The target is a transcriptional regulator with this sequence: MIPTIRIIPRDVVAEKLAIAPAVLIRYEDRGLVHAVREGDVEGYSPTEVRRIWTILSFQRDLGINLAGVETILKLRDQMAQVHRRLDSFTRELRDLIERDSGSDFDSGSDVETDA

The starting antibody Fv, numbered sequentially along VH and along VL, is: VH: QVQLVQSGAEVKKPGSSVKVSCKASGGWFGIVAISWVRQAPGQGLEWMGWIIDILDATNYAQKFQGRVIITADESSNTAYMELNSLKSEDTAVYYCAKGEAYPGGPNDFEFGFPIEIWGQGTMVTVSS VL: DIVLTQTPLSLPVSLGDQASISCRSSQSVVFSDGDTYLHWYLQKPGQSPKLLIYKVSNRASGVPDRFSGSGSGTDFTLKISRVEAEDLGVYFCSQLSRSNRVTFGAGTKLELK

Co-folded model of the target and the binder:
């Protein structure tokens, strides 16, 4: 069974965040966020809405220019990737230890999701 | 000004369910967190959970995990809290409350928010 | 979950007194953004709670400057410089943990002697 993909229309996101839609288009053009399409609706997943919201927070509340925001987001993505690699390694090590102890009924199958 | 208006008092039997509504009468559910907090008679405040609907994010207190379901309907600006398998100790005033959410540091799924505006409360009485 | 311990549970005062309410957390309440999500609420009889102080020391809109919050680490304090009749009620501290879970202290009843 395939879960329904929730898309919040671009104009709705712009309204909720009190920005002009052109601001969102500029973020898309810079590759900071990615619009998705389902049928006739083009907009953002909740994950992308969170990203847009974070960009605005850095610009409005911290006064960071867009180039600085882009750098910060790249670093955050890299840190998240490192954490996922460490978690994967830890599970593999746990599985090896549990297999060596003669018990194989509880493998580390947990996967943390972003949604 | 935004006000949260909750559904009316309810009397329930043990083992049944209750669903309390919370409507924002002058506002919208933008990037806000809606929390549900209860207060048994003469007792303190007990957090049940929150929702940030536009982000598909919910979180529940461990005590209520598996019994509580918090949802929202953007078209009606209404949030809901459903509590199942009611017991007499669930007799309490149930509050919804909202606060503006903001990104919490470098982690993707952490949010900061105070709980700012509270609904009037809904008395739920569970008696046999 | 983080436990918040308030003291005292009851605080009798005369009008015009200074009042001080303590909140101690079982763990650090510093969030991943470096902020401390420790808040204070007042609940008057028959009313919903009302936000007074957010993030340790910031007064909410419309809250008089006789209310102040302070603290760090695990120890936090709410002070009222001159208690007025409208300040009577139950005060709760609250925190938001790194797992985005909220807890409340048991409350401190501010009441007339």
């Amino acid at each position: 069974m395939i879960p329904t993909i929730r898309i919040i229309p671009r104009d709705v996101v712009a309204e909720k965040l009190a920005i002009a839609p052109a601001v969102l288009i500029r973020y898309e053009d810079r590759g900071l966020v990615h619009a998705v399409r389902e049928g006739d609706v083009e907009g953002y997943s909740p994950t992308e809405v969170r990203r847009i919201w974070t960009i605005l927070s850095f610009q409005r509340d911290l006064g960071i220019n867009l180039a600085g925001v882009e750098t910060i987001l790249k670093l955050r993505d890299q840190m998240a990737q490192v954490h996922r690699r460490l978690d994967s390694f830890t599970r593999e090590l746990r599985d090896l230890i549990e297999r060596d102890s003669g018990s194989d009924f509880d493998s580390g199958s947990d996967v943390e999701t972003d949604a | 000004q935004v006000q949260l208006v909750q559904s009316g008092a309810e009397v329930k039997k043990p083992g049944s369910s209750v669903k309390v509504s919370c409507k924002a009468s002058g506002g919208w559910f933008g990037i806000v967190a809606i929390s549900w907090v209860r207060q048994a008679p003469g007792q303190g405040l007990e957090w049940m959970g929150w929702i940030i609907d536009i982000l598909d994010a919910t979180n529940y207190a461990q005590k209520f995990q598996g019994r509580v379901i918090i949802t929202a309907d953007e078209s009606s600006n209404t949030a809901y809290m459903e509590l199942n398998s009611l017991k007499s100790e669930d007799t309490a005033v149930y509050y919804c409350a909202k606060g503006e959410a903001y990104p919490g540091g470098p982690n993707d799924f952490e949010f900061g928010f105070p709980i700012e505006i509270w609904g009037q409360g809904t008395m739920v009485t569970v008696s046999s | 979950d983080i436990v918040l311990t308030q003291t005292p549970l009851s605080l009798p005062v005369s009008l015009g007194d200074q009042a001080s309410i303590s909140c101690r957390s079982s763990q650090s309440v510093v969030f991943s953004d470096g902020d401390t999500y420790l808040h204070w609420y007042l609940q008057k009889p028959g009313q919903s709670p009302k936000l007074l102080i957010y993030k340790v020391s910031n007064r909410a809109s419309g809250v008089p400057d006789r209310f102040s919050g302070s603290g760090s680490g695990t120890d936090f304090t709410l002070k009222i410089s001159r208690v007025e009749a409208e300040d009577l009620g139950v005060y709760f501290c609250s925190q938001l943990s790194r797992s985005n879970r909220v807890t409340f202290g048991a409350g401190t009843k501010l009441e007339l002697k």

All structures and outcomes here are computed predictions, untested by experiment.

What does VH F29L do to target engagement? Probably nothing. In CDR-H1, Phe29 only grazes the target's Lys16, and leucine grazes Lys16 and Glu15. So marginal a contact seems to accept either hydrophobic side chain. The starting design stays.

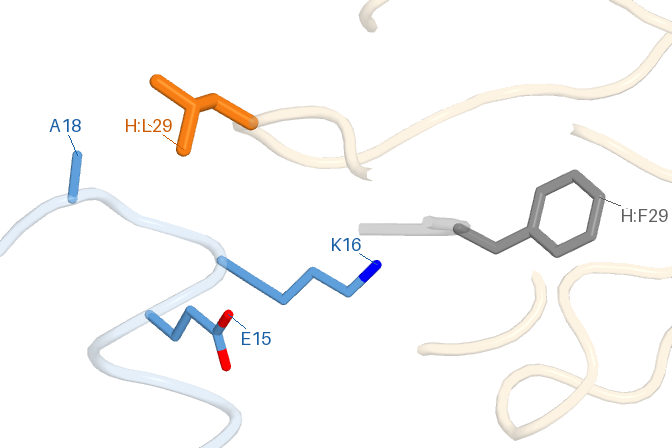
VH F29L near target Glu15, Lys16 and Ala18, with the old side chain gray, the new one orange and target residues blue. Only one of the repeated predictions is pictured each time, with dashes for its possible hydrogen bonds; the text counts only contacts that most of the models share.

True or false: VH T58E/Y102V/G105V and the best design so far bind about equally? False; the variant is predicted to bind better. VH positions 58 (CDR-H2) and 105 (CDR-H3) make no steady contact before or after, and 102 (CDR-H3) still only brushes target Trp53. VH Asp108 gains packing against target Arg50, so the effect may be indirect, but no single mutation can be credited. All three are carried forward.

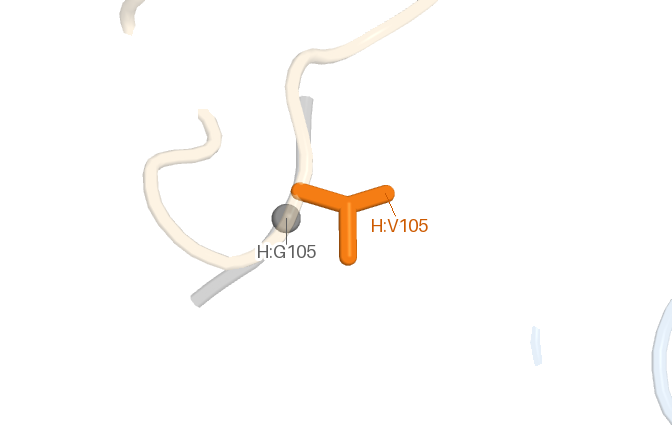
VH G105V, with no target residue close enough to be drawn.

Does VH D56N/D108N/F109W affect binding? It seems to: predicted binding weakens. In CDR-H2, Asn56 keeps the aspartate's packing on target Pro46 but loses its salt bridge to Arg6. In CDR-H3, Asn108 gives up packing on target Arg50, a hydrogen bond to Thr54 and a salt bridge to Arg76. VH Trp109 merely skims Arg50 and Arg76, whereas phenylalanine rested on Arg50. Removing two negative charges beside arginines is a plausible cause, and the variant is dropped.

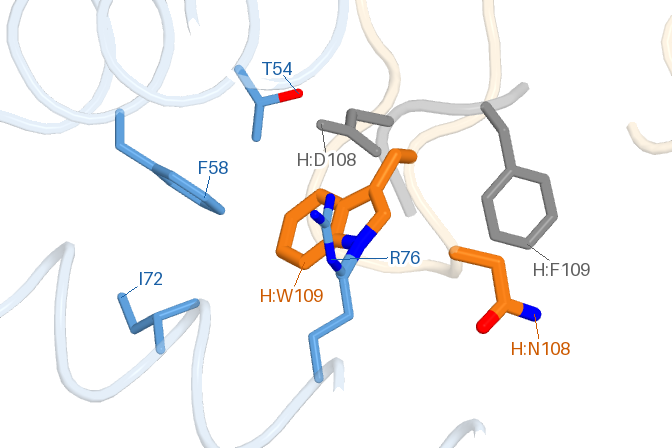
VH D108N/F109W with target Thr54, Phe58, Ile72 and Arg76.

Predict the consequence of VH D56G/D108T/F109Y. Engagement is probably weaker. VH Gly56 loses the bridge to target Arg6, and VH Thr108 has no steady contact, although VH Tyr109 preserves packing on target Arg50. New contacts from VH Trp28, Glu74 and Asn77 to target Lys16 apparently cannot compensate. The two aspartates are again the suspects, and nothing is kept.

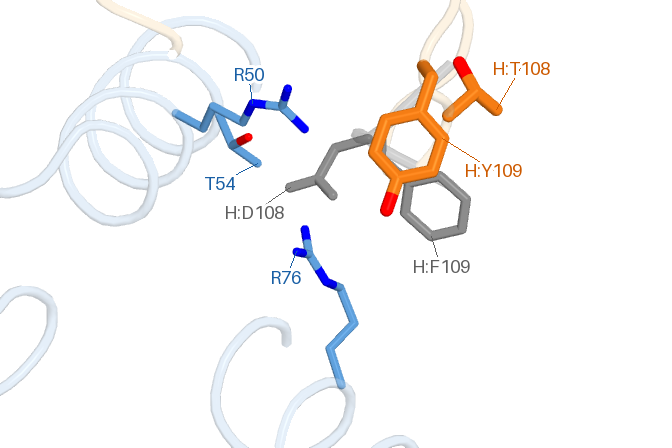
VH D108T/F109Y with target Arg50, Thr54 and Arg76.

Do VH D53R/D56G/P106K and the best design so far bind about equally? No; the variant is predicted to bind worse and is discarded. In CDR-H2, Asp53 and Asp56 both form salt bridges with target Arg6. The mutations remove both, and VH Arg53, while keeping a backbone hydrogen bond, presses a like charge against Arg6. Repulsion probably replaces attraction. In CDR-H3, Lys106 just grazes target Arg76, as proline did.

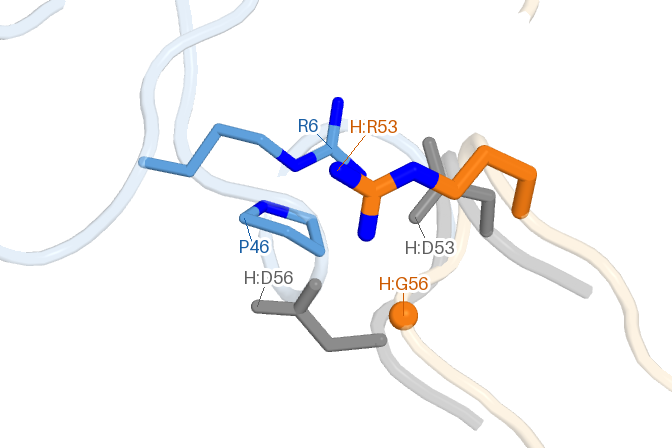
VH D53R/D56G with target Arg6 and Pro46.

Tell me whether VH F111L affects predicted binding. It doesn't appear to. Leucine at this CDR-H3 position lies against target Trp53 as phenylalanine does, though VH Asp108 loses its packing on target Arg50. Hydrophobic contact seems sufficient without an aromatic ring. VH Phe111 stays.

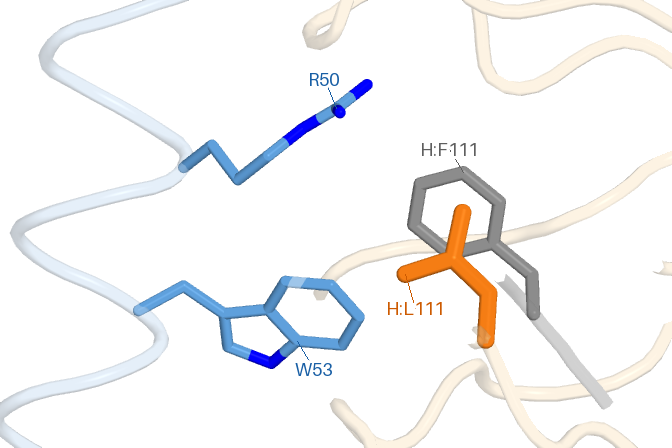
VH F111L with target Arg50 and Trp53.

What follows from VH D53I/L55G/A101E? Probably much weaker engagement, so the variant is rejected. No reliable pose emerges, leaving only the old contacts to reason from. VH Asp53 pairs with target Arg6, VH Leu55 (CDR-H2) nestles against target Val49, Arg50 and Trp53, and VH Ala101 (CDR-H3) also meets Trp53. Losing a charge pair, stripping a hydrophobic side chain and putting an acid beside tryptophan could each contribute.

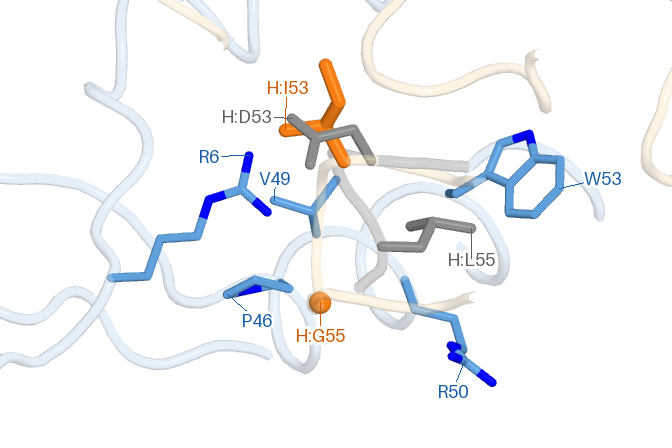
VH L55G/D53I laid onto the earlier pose, with target Arg6, Pro46, Val49, Arg50 and Trp53.

True or false: VH D56Y binds about as well as the best design so far? False; it is predicted to bind far worse. Tyrosine retains packing on target Pro46 but cannot form the salt bridge to Arg6. Every replacement here loses that bridge, and this one isolates the position, suggesting that the acid matters. The ring's bulk may add to the cost. VH Asp56 stays.

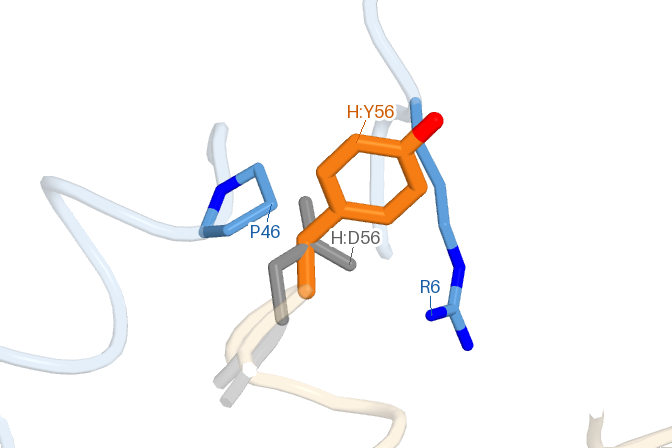
VH D56Y with target Arg6 and Pro46.

Does VH D108P change binding? It seems to: predicted binding weakens sharply. The aspartate touches target Arg50, Thr54 and Arg76, whereas the proline variant has no dependable pose. Proline removes the charge and restricts the backbone, so lost polar contacts or a distorted CDR-H3 could be responsible. VH Asp108 stays.

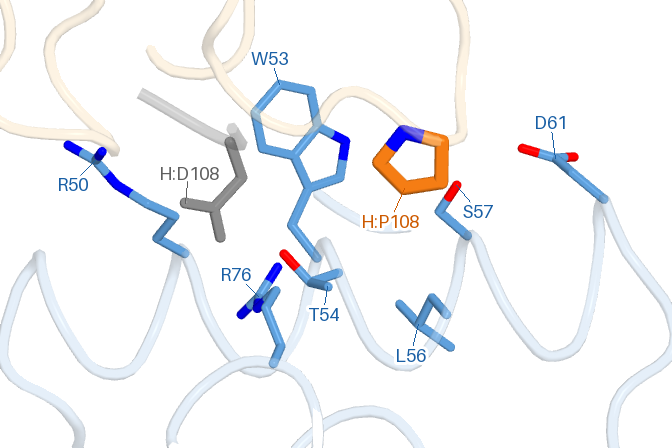
VH D108P laid onto the earlier pose, with nearby target residues including Arg50, Thr54 and Arg76.

Predict the effect of VH A101G. Engagement is probably far weaker. Alanine's methyl group rests on target Trp53, and with glycine the complex cannot be placed confidently. The methyl may fill a snug space, or glycine may loosen CDR-H3. A need for a small nonpolar side chain would also fit the earlier glutamate variant. VH Ala101 stays.

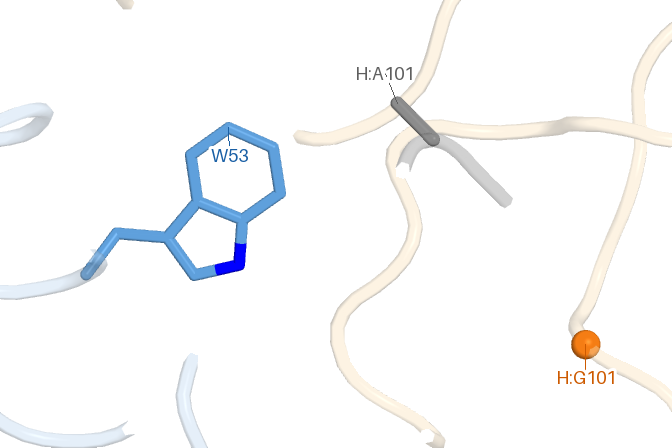
VH A101G laid onto the earlier pose, with target Trp53.

Are VH I31F and the best design so far about equal? No; the variant is predicted to bind much worse. In CDR-H1, Ile31 packs against target Leu17 and Trp53, and phenylalanine keeps both while adding Val49. The contacts do not explain the decline, though the larger, rigid ring may fit awkwardly. Isoleucine is retained.

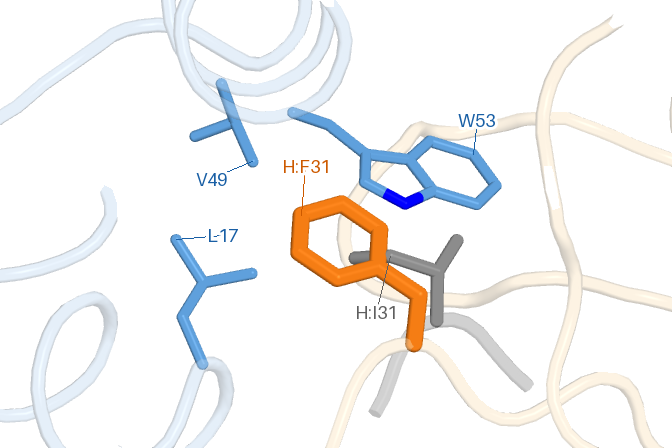
VH I31F with target Leu17, Val49 and Trp53.

Tell me whether VH I54A affects binding. It seems to: predicted binding falls steeply. In CDR-H2, Ile54 sits against target Ile8, Lys16 and Val49, while the alanine variant yields no trustworthy pose. A methyl group is probably too short to fill this largely hydrophobic space. Isoleucine stays.

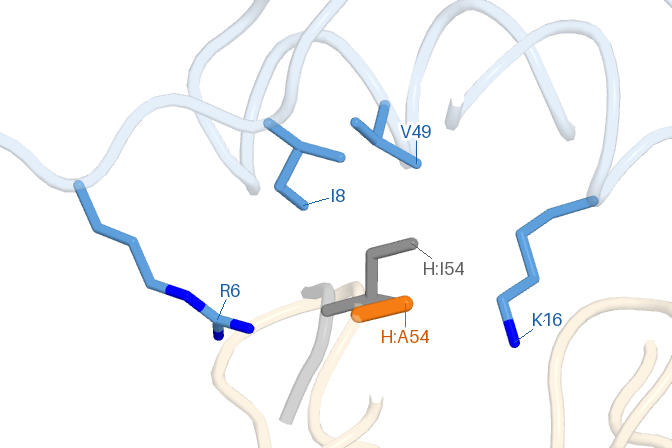
VH I54A with target Arg6, Ile8, Lys16 and Val49.

What does VH P106F do to engagement? It probably strengthens it. Like proline, phenylalanine only brushes target Arg76, but VH Asn107 gains a backbone hydrogen bond to that arginine while VH Asp108 loses its salt bridge to it. Replacing proline may let CDR-H3 settle differently, and that bridge appears dispensable. The mutation joins the best design so far.

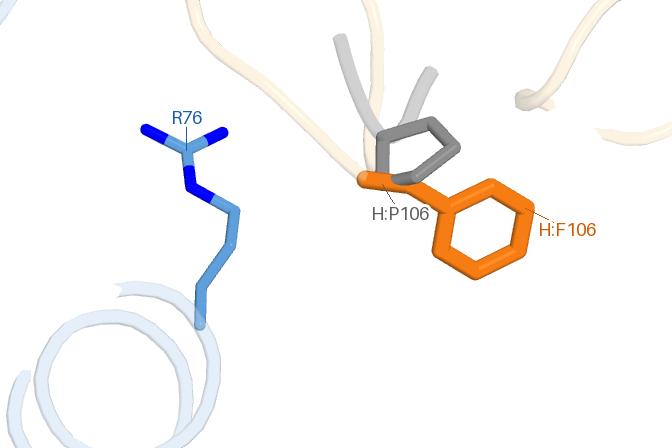
VH P106F with target Arg76.

True or false: VH W28F/F109D with VL V102I binds about as well as the best design so far? True, as modelled. In CDR-H1, Phe28 loses tryptophan's backbone hydrogen bond to target Lys16. VH Asp109 turns a glancing contact with target Arg50 into a salt bridge, and VL position 102 (CDR-L3) has no steady contact either way. VH Asp108 gains bridges to target Arg51 and Arg76, and VH Asp56 a backbone hydrogen bond to Arg50, while VH Asn107 loses its bond to Arg76. The extra charge pairs bring no net gain, and nothing is kept.

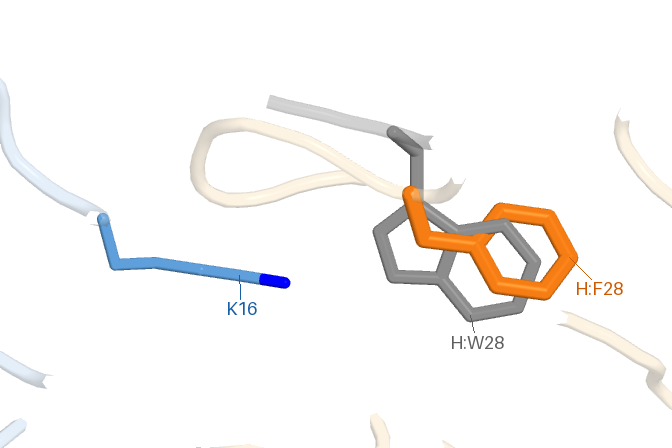
The VH W28F mutation of this variant, with target Lys16.

Does VH W28F alone affect predicted binding? It doesn't appear to. This time the hydrogen bond to target Lys16 survives, and since it involves the backbone, either aromatic side chain can plausibly serve. VH Trp28 stays.

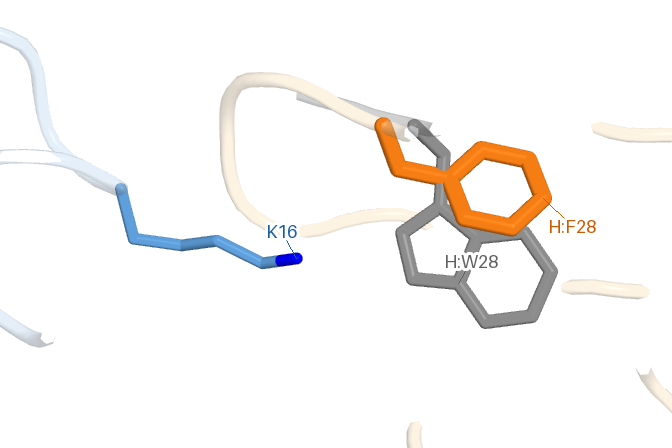
VH W28F with target Lys16.

The best design overall carries VH T58E/Y102V/G105V/P106F and is predicted to bind far better than the start, with a moderately confident interface in which VH Val105 now packs against target Phe58. Its sequence is: VH: QVQLVQSGAEVKKPGSSVKVSCKASGGWFGIVAISWVRQAPGQGLEWMGWIIDILDAENYAQKFQGRVIITADESSNTAYMELNSLKSEDTAVYYCAKGEAVPGVFNDFEFGFPIEIWGQGTMVTVSS VL: DIVLTQTPLSLPVSLGDQASISCRSSQSVVFSDGDTYLHWYLQKPGQSPKLLIYKVSNRASGVPDRFSGSGSGTDFTLKISRVEAEDLGVYFCSQLSRSNRVTFGAGTKLELK

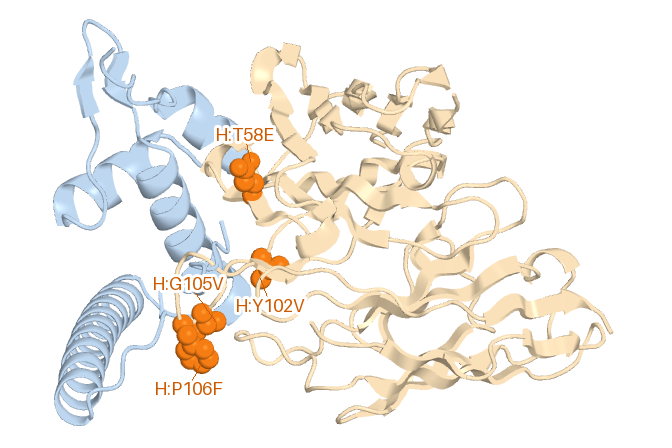
The final complex, with the target pale blue, the binder pale orange and side chains that differ from the start as orange spheres.

For this target, the predictions favor closely fitted nonpolar side chains around its Trp53, Leu17 and Val49: isoleucine at VH 31 and 54, alanine at VH 101, and phenylalanine or leucine at VH 111. VH Leu55 and Pro103 share this patch, though neither is tested alone. The target's Arg6 favors acids, most clearly VH Asp56 and probably VH Asp53, while its Lys16 pairs with framework VH Glu74. Near the target's Arg50 and Arg76, the predictions favor VH Asp108, and phenylalanine over proline at VH 106. They argue against enlarging VH Ile31, trimming VH Ile54 or Ala101, placing proline at VH 108, and setting neutral or positive side chains in place of the acids facing Arg6.